User: The target is a PepSY domain-containing protein from Endozoicomonas, possibly just one domain of it: MMESKTFFFLVAMFMAFCTSSFAKPPVPVAKPLSHIIKMLEGQGYRPIVDVSMNDGLWVVEAYKGSEKRALKVNPDSGEVVSDRPDD

The starting binder is this nanobody: DVQLVESGGGLVQPGGSLRLSCAASGDIFSILLMGWYRQAPGKQRELVATIYSDGDTYYADSVKGRFTISRDNAKNTVYLQMNSLRPEDTAVYYCNALLQRGRGYTEKYWGQGTLVTVSS

Folding the sequences together gives this model.
Amino acid sequence: MMESKTFFFLVAMFMAFCTSSFAKPPVPVAKPLSHIIKMLEGQGYRPIVDVSMNDGLWVVEAYKGSEKRALKVNPDSGEVVSDRPDD
Amino acid sequence: DVQLVESGGGLVQPGGSLRLSCAASGDIFSILLMGWYRQAPGKQRELVATIYSDGDTYYADSVKGRFTISRDNAKNTVYLQMNSLRPEDTAVYYCNALLQRGRGYTEKYWGQGTLVTVSS
């Protein structure tokens, strides 16, 4: 029956999806801070001056052009979640 | 604990050269970047040059083409080669290091500074 092979693949995909959906996915490994620094440089935040942690976010002092910026960055994704002038 | 010790400052004539050293010692694993800053009398401390753990470098516009930052990993030492020195380069030069100690944990260290005087 042609459908048996297709049914088996669908069941295997469903079991894989159910296994992935049913079991919590592995917690994403946080990106190494060195990788986050390179991601920020690629967005024009160069150079990086300081990095610290506050409330679960990287707080980054960096320049963008001639302006000093204070960033908050998601440590898991590297997403810049805020960007303000750094006095 | 980490210690940064700068050396190599001194008096030099305009157009001259100096090489600064910053020797890092102590618990120096996971250095993310090191840099040189300078502070002239009556001025704010300003960034001069940075070297990242991957070897990438940055220079302030005022020193590009004249200053070179480099690193000797075997000696845990960062250098600032300063060429074509000008009187406006006169300052106390500070070494700085940023280290990662854990997933959400960094430490920042400063040296005590080394004086560079550029004067005829």

How does it sit on the target?

Expert: The structures and outcomes here are all computed, with nothing measured in an assay. Numbering is sequential along each chain, not by an antibody scheme.

The binder's CDR1 leucines, Leu32 and Leu33, cover a hydrophobic patch formed by target Leu33, Ile37 and Ile48. In CDR2, Tyr52 packs against target Ile37, Glu41 and Ile48, hydrogen bonding to Glu41 and the Ile48 backbone. Binder Asp54 and Asp56 pair with target Lys38, while Tyr58 lies on the target's Arg46 and Pro47. CDR3 runs along the target strand containing Asp50 and Val51 and reaches Asp76 in a loop.

User: What does Y58F do?

Expert: Predicted binding is essentially unchanged. Phenylalanine at this CDR2 position rests on target Arg46 and Pro47 just as tyrosine does, suggesting the hydroxyl adds little. The starting design stays.

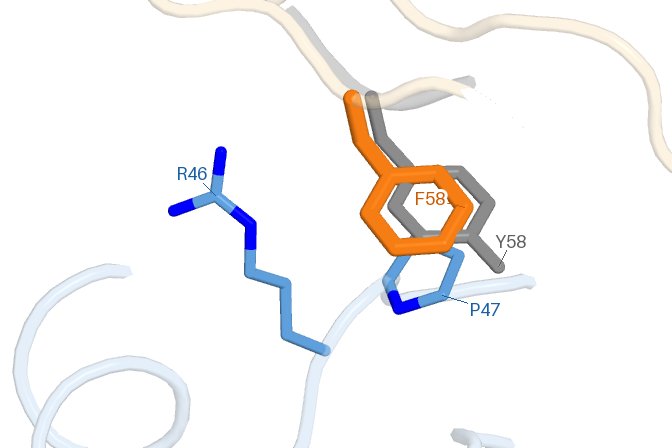
Y58F beside target Arg46 and Pro47, with the old side chain in gray, the new one in orange and target residues in blue. Only one of the repeated predictions is pictured each time, with dashes for its possible hydrogen bonds; a bond that most other predictions lack is treated as absent in the text.

User: What about reversing a CDR2 charge with D56K?

Expert: It makes no appreciable difference to predicted binding and is not kept. Asp56 pairs with target Lys38 but sits near the negative Glu41, whereas lysine pairs with Glu41. Binder Leu47 gains contact with target Tyr63, but Asp54 loses its salt bridge and Thr57 its backbone hydrogen bond. Gains and losses may cancel.

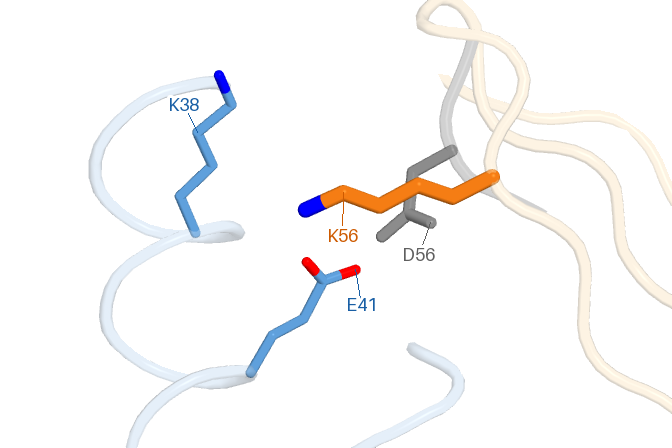
D56K with target Lys38 and Glu41.

User: And L32H in CDR1?

Expert: This is predicted to weaken binding. Leucine packs against Leu33 and Ile37 on the target's helix, and the histidine design cannot be placed reliably. A polar ring probably suits that greasy surface less well.

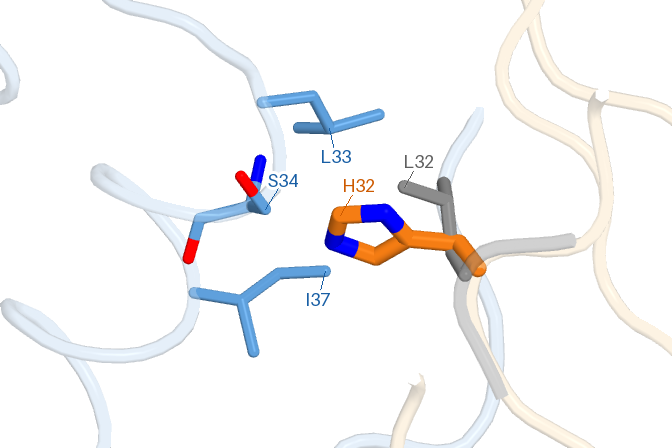
L32H overlaid on the earlier pose, with target Leu33, Ser34 and Ile37.

User: How does T106Y fare in CDR3?

Expert: It too is predicted to weaken binding. Thr106 hydrogen bonds to the target's Val51 backbone and nestles against Val51 and Trp58. The tyrosine design's position is uncertain, perhaps because the ring is too big for that space.

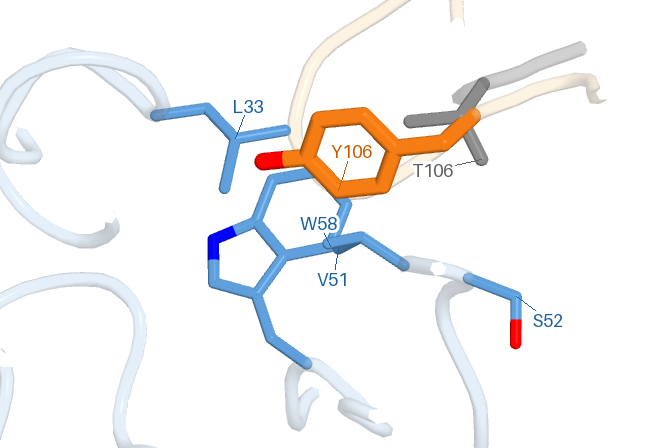
T106Y overlaid on the earlier pose, with target Leu33, Val51, Ser52 and Trp58.

User: What happens with Y58W?

Expert: Tryptophan is predicted to strengthen binding. It meets the same target residues as tyrosine, Arg46 and Pro47, but its broader ring may cover the proline and the arginine side chain more fully. This becomes the best design so far and the base for further substitutions.

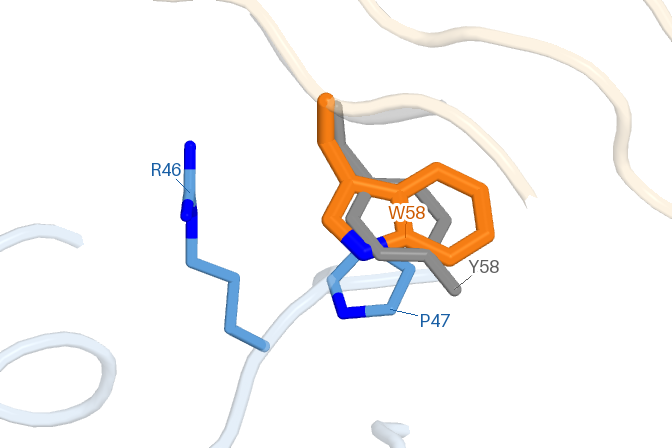
Y58W against target Arg46 and Pro47.

User: What does L32W/K108Y do to that design?

Expert: The pair is predicted to weaken binding sharply. In the best design so far, Leu32 touches target Leu33, Ser34 and Ile37, and CDR3's Lys108 hydrogen bonds to the target's Val49 backbone. No dependable arrangement emerges with the two aromatics. Crowding or the lost bond could be responsible, but their effects cannot be separated.

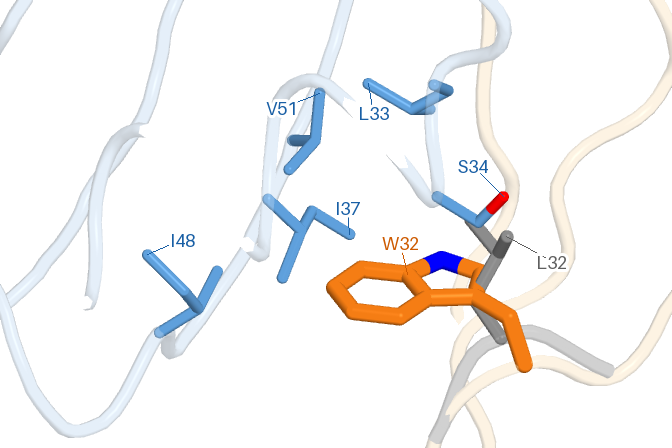
L32W overlaid on the earlier pose, with target Leu33, Ser34, Ile37, Ile48 and Val51.

User: And Q100R in CDR3?

Expert: Arginine here is predicted to weaken binding greatly. Gln100 leans on target Leu33, and the substitution leaves the docking in doubt. A longer, positively charged side chain may fit poorly beside that leucine.

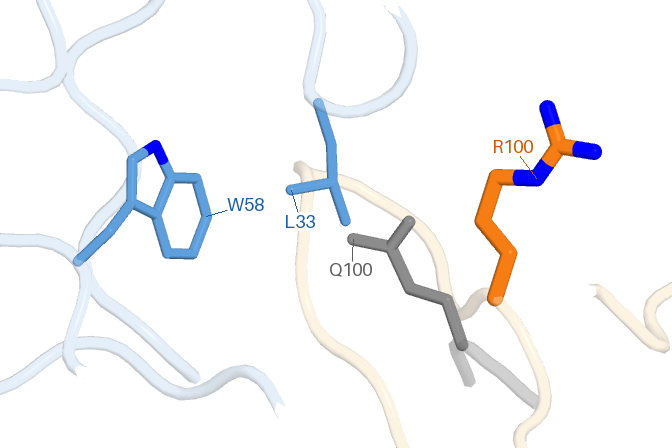
Q100R near target Leu33 and Trp58.

User: How about T106W?

Expert: It is predicted to weaken binding severely. Threonine's hold on the target's Val51 backbone and Trp58 gives way to an unresolved interface. Together with the tyrosine result, this suggests little room for a ring.

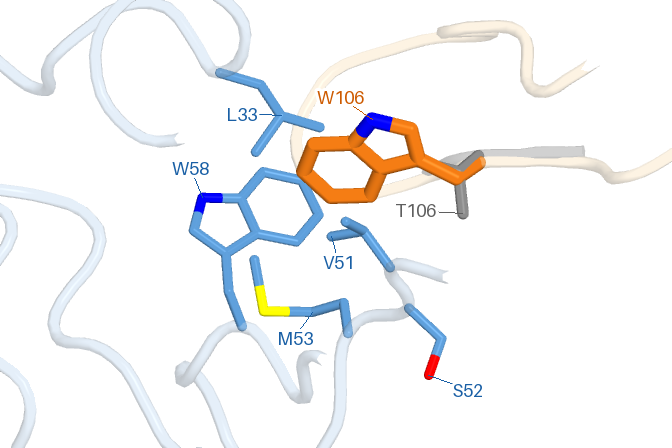
T106W overlaid on the earlier pose, with target Leu33, Val51, Ser52, Met53 and Trp58.

User: What if the binder's Trp58 changes, as in W58Q?

Expert: The substitution is predicted to weaken binding by a wide margin. The ring lying on target Arg46 and Pro47 is gone, and no trustworthy placement remains. Flexible, polar glutamine presumably cannot supply the same flat packing surface.

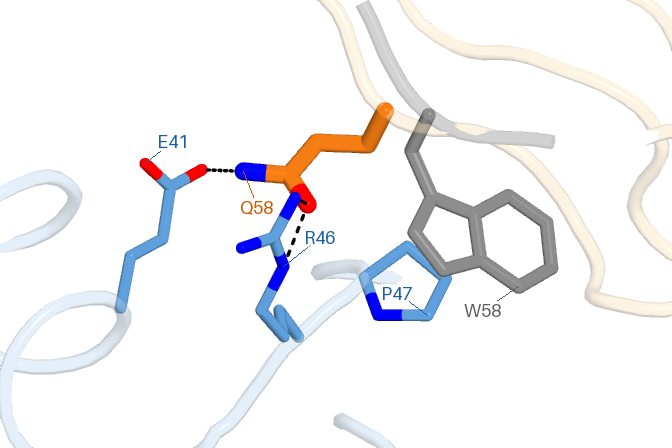
W58Q with target Glu41, Arg46 and Pro47.

User: And next door, T57I?

Expert: Isoleucine is predicted to weaken binding. Both it and threonine hydrogen bond to target Arg46 through the binder's backbone, so the contacts do not explain the drop.

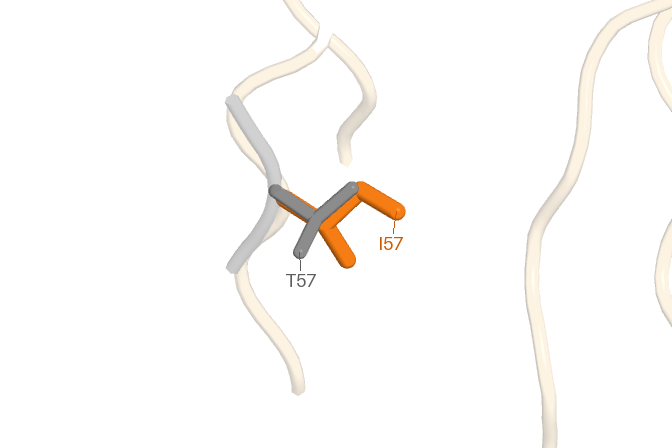
T57I, with no target residue near enough to be drawn.

User: What does L33W do in CDR1?

Expert: The change is predicted to weaken binding. The binder's Leu33 sits against target Ile48, while the tryptophan design has no well-defined position. The larger side chain may disturb a close hydrophobic fit.

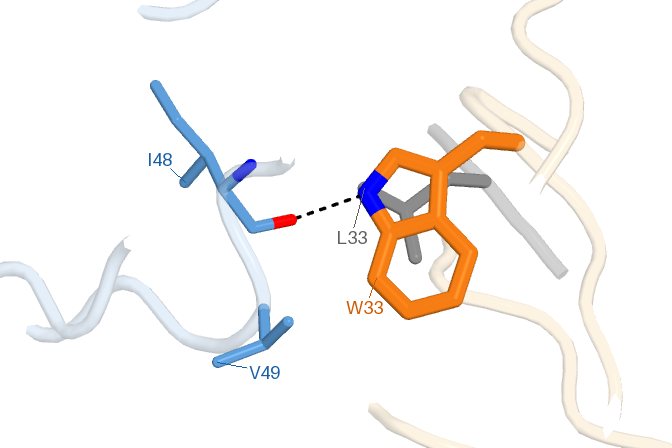
L33W beside target Ile48 and Val49.

User: What about W58E?

Expert: Glutamate is predicted to weaken binding, though less than glutamine. It still touches target Arg46 and Pro47 and forms a salt bridge with the arginine, and binder Leu47 picks up target Tyr63. However, binder Asp56 and Thr57 lose their salt bridge and hydrogen bond to Arg46, and Leu32 loses target Ser34. The new charge pair apparently cannot make up for the ring and those contacts.

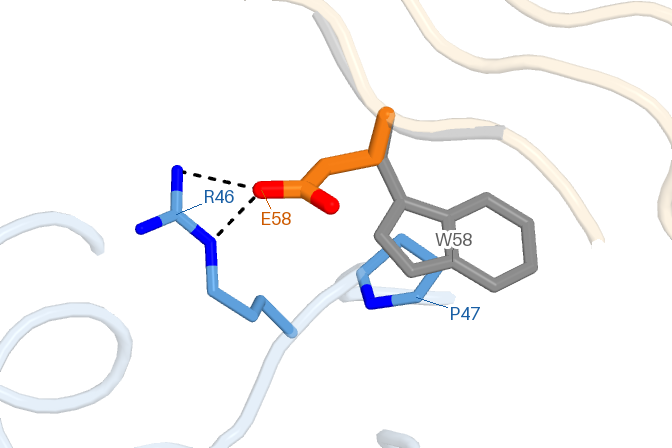
W58E with target Arg46 and Pro47, the old binder overlaid on the new pose.

User: How does R103F in CDR3 turn out?

Expert: It is predicted to weaken binding substantially. Arg103 forms a salt bridge with target Asp76, which phenylalanine cannot do, and the complex is no longer modelled with confidence.

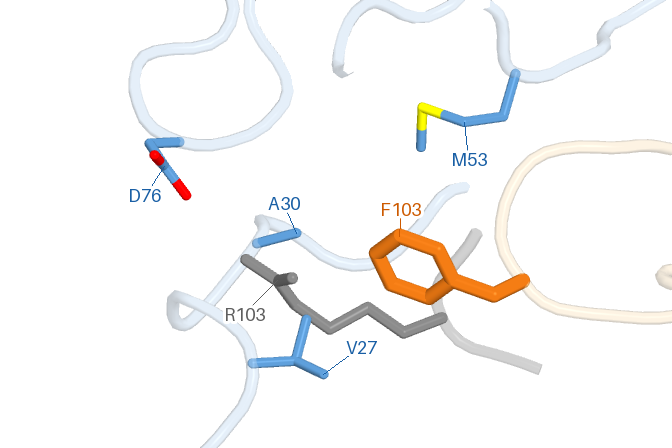
R103F with target Val27, Ala30, Met53 and Asp76.

User: And a small polar residue there, R103S?

Expert: Serine is also predicted to weaken binding greatly, again without a reliable fit. Since a large hydrophobic residue and a small polar one fare alike, the likely cause is losing the positive charge that reaches target Asp76.

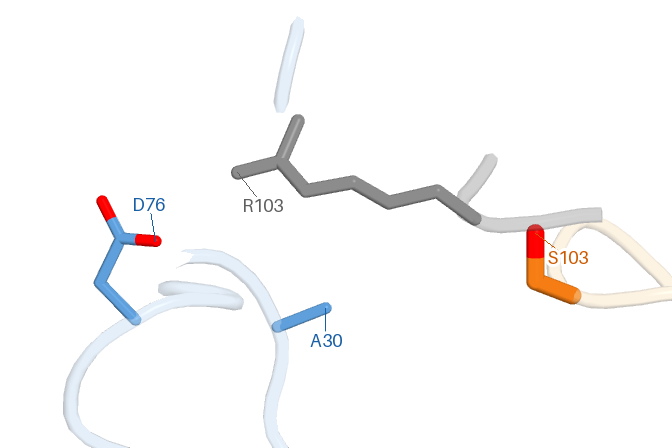
R103S with target Ala30 and Asp76.

User: What does L32I/T106F do?

Expert: Together they are predicted to weaken binding steeply. Leu32 fits against the target's helix and Thr106 against its Val51 backbone and Trp58, and with both replaced the binder's position is unclear. This agrees with the other rings at 106, but isoleucine's share is unknown.

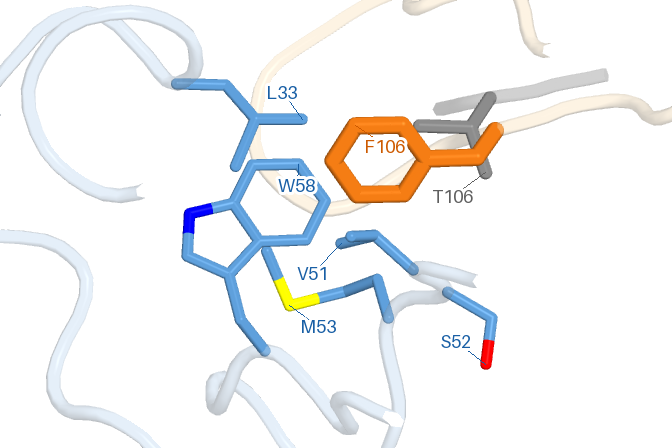
T106F overlaid on the earlier pose, with target Leu33, Val51, Ser52, Met53 and Trp58.

User: And L33P?

Expert: Proline is predicted to weaken binding drastically, and the design finds no settled placement. It has less reach than leucine toward target Ile48 and may distort the binder's backbone. With the tryptophan result, this suggests leucine's size and shape matter here.

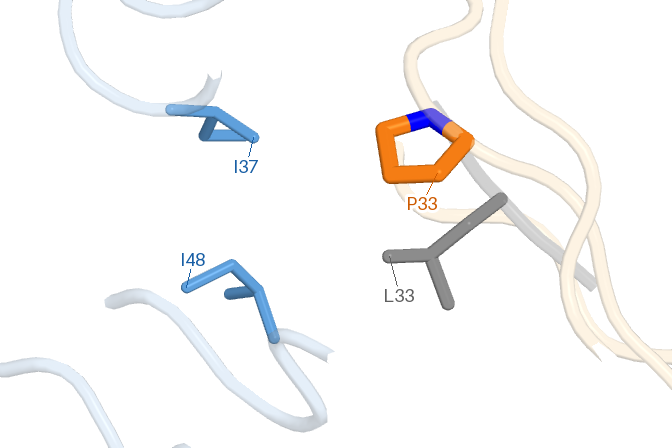
L33P near target Ile37 and Ile48.

User: What about L98Y in CDR3?

Expert: It is predicted to weaken binding heavily. Leu98 packs against target Val51, whereas the tyrosine version yields only a doubtful complex. A rigid, longer ring may crowd the target's strand.

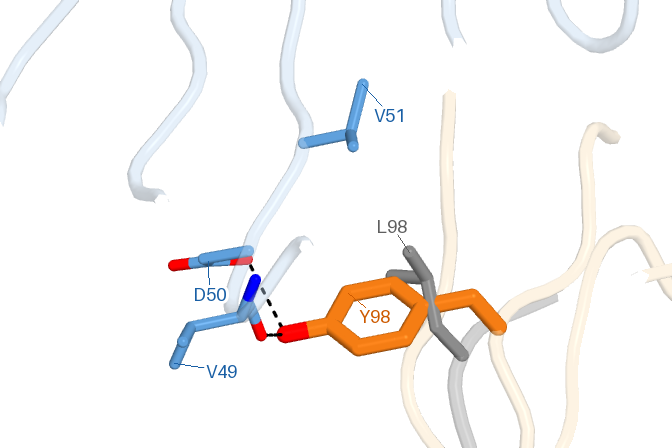
L98Y with target Val49, Asp50 and Val51.

User: How does G104R fare?

Expert: This CDR3 substitution is predicted to strengthen binding greatly. Glycine only grazes target Met53 and Trp58. Arginine packs against Met53 and Pro75 and forms a salt bridge with Asp76, so it seems to fill unused space while delivering a complementary charge. It joins Y58W in the best design so far.

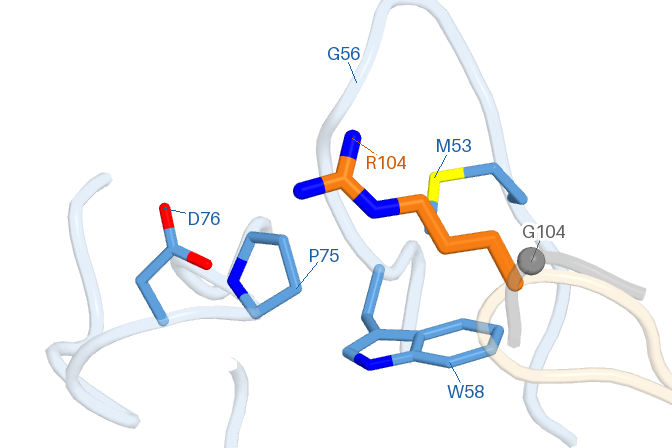
G104R with target Met53, Gly56, Trp58, Pro75 and Asp76.

User: And Q100D/Y105R on top of that?

Expert: The pair is predicted to strengthen binding further and is kept. Asp100 touches target Leu33 as glutamine does, and Arg105, like tyrosine, only brushes target Trp58. The new contact is next door, where binder Arg104 now packs on that tryptophan. The loop may settle differently, but neither substitution can be credited alone.

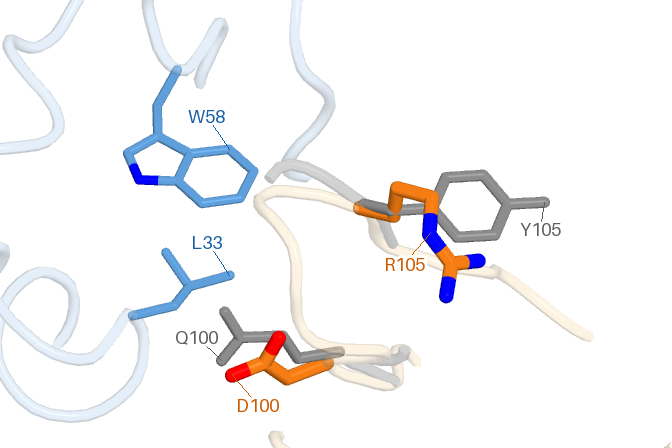
Q100D/Y105R with target Leu33 and Trp58.

User: Which design is best overall?

Expert: The one carrying Y58W/Q100D/G104R/Y105R. Its interface is confidently modelled, and it is predicted to bind far more strongly than the start.

Its sequence is: DVQLVESGGGLVQPGGSLRLSCAASGDIFSILLMGWYRQAPGKQRELVATIYSDGDTWYADSVKGRFTISRDNAKNTVYLQMNSLRPEDTAVYYCNALLDRGRRRTEKYWGQGTLVTVSS

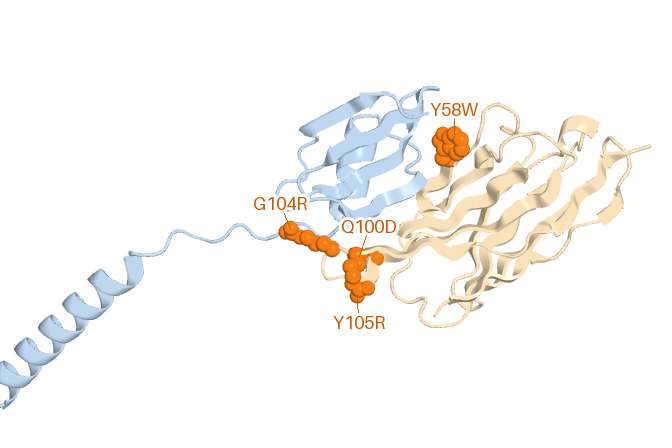
The whole final complex, with the target in pale blue, the binder in pale orange and side chains that differ from the start as orange spheres.

User: So what does this target want from a binder?

Expert: The predictions favor an aromatic ring at binder position 58, preferably tryptophan, over target Arg46 and Pro47. They also favor positive charge reaching target Asp76. Arg103 supplies it at first, while in the final design Arg104 makes that salt bridge and packs on target Met53, Trp58 and Pro75.

The hydrophobic center appears to prefer a close fit: leucines at binder positions 32, 33 and 98 against target Leu33, Ile37, Ile48 and Val51, and compact Thr106 bonding to the Val51 backbone. Binder Tyr52 also makes extensive contacts, though no substitution tests it. Thr57 is favored over isoleucine, Asp100 with Arg105 is favored as a pair, and position 56 tolerates either charge.

The predictions argue against rings at binder positions 32, 33, 98 and 106, proline at 33, arginine at 100, glutamine or glutamate at 58, and leaving target Asp76 without a positive partner.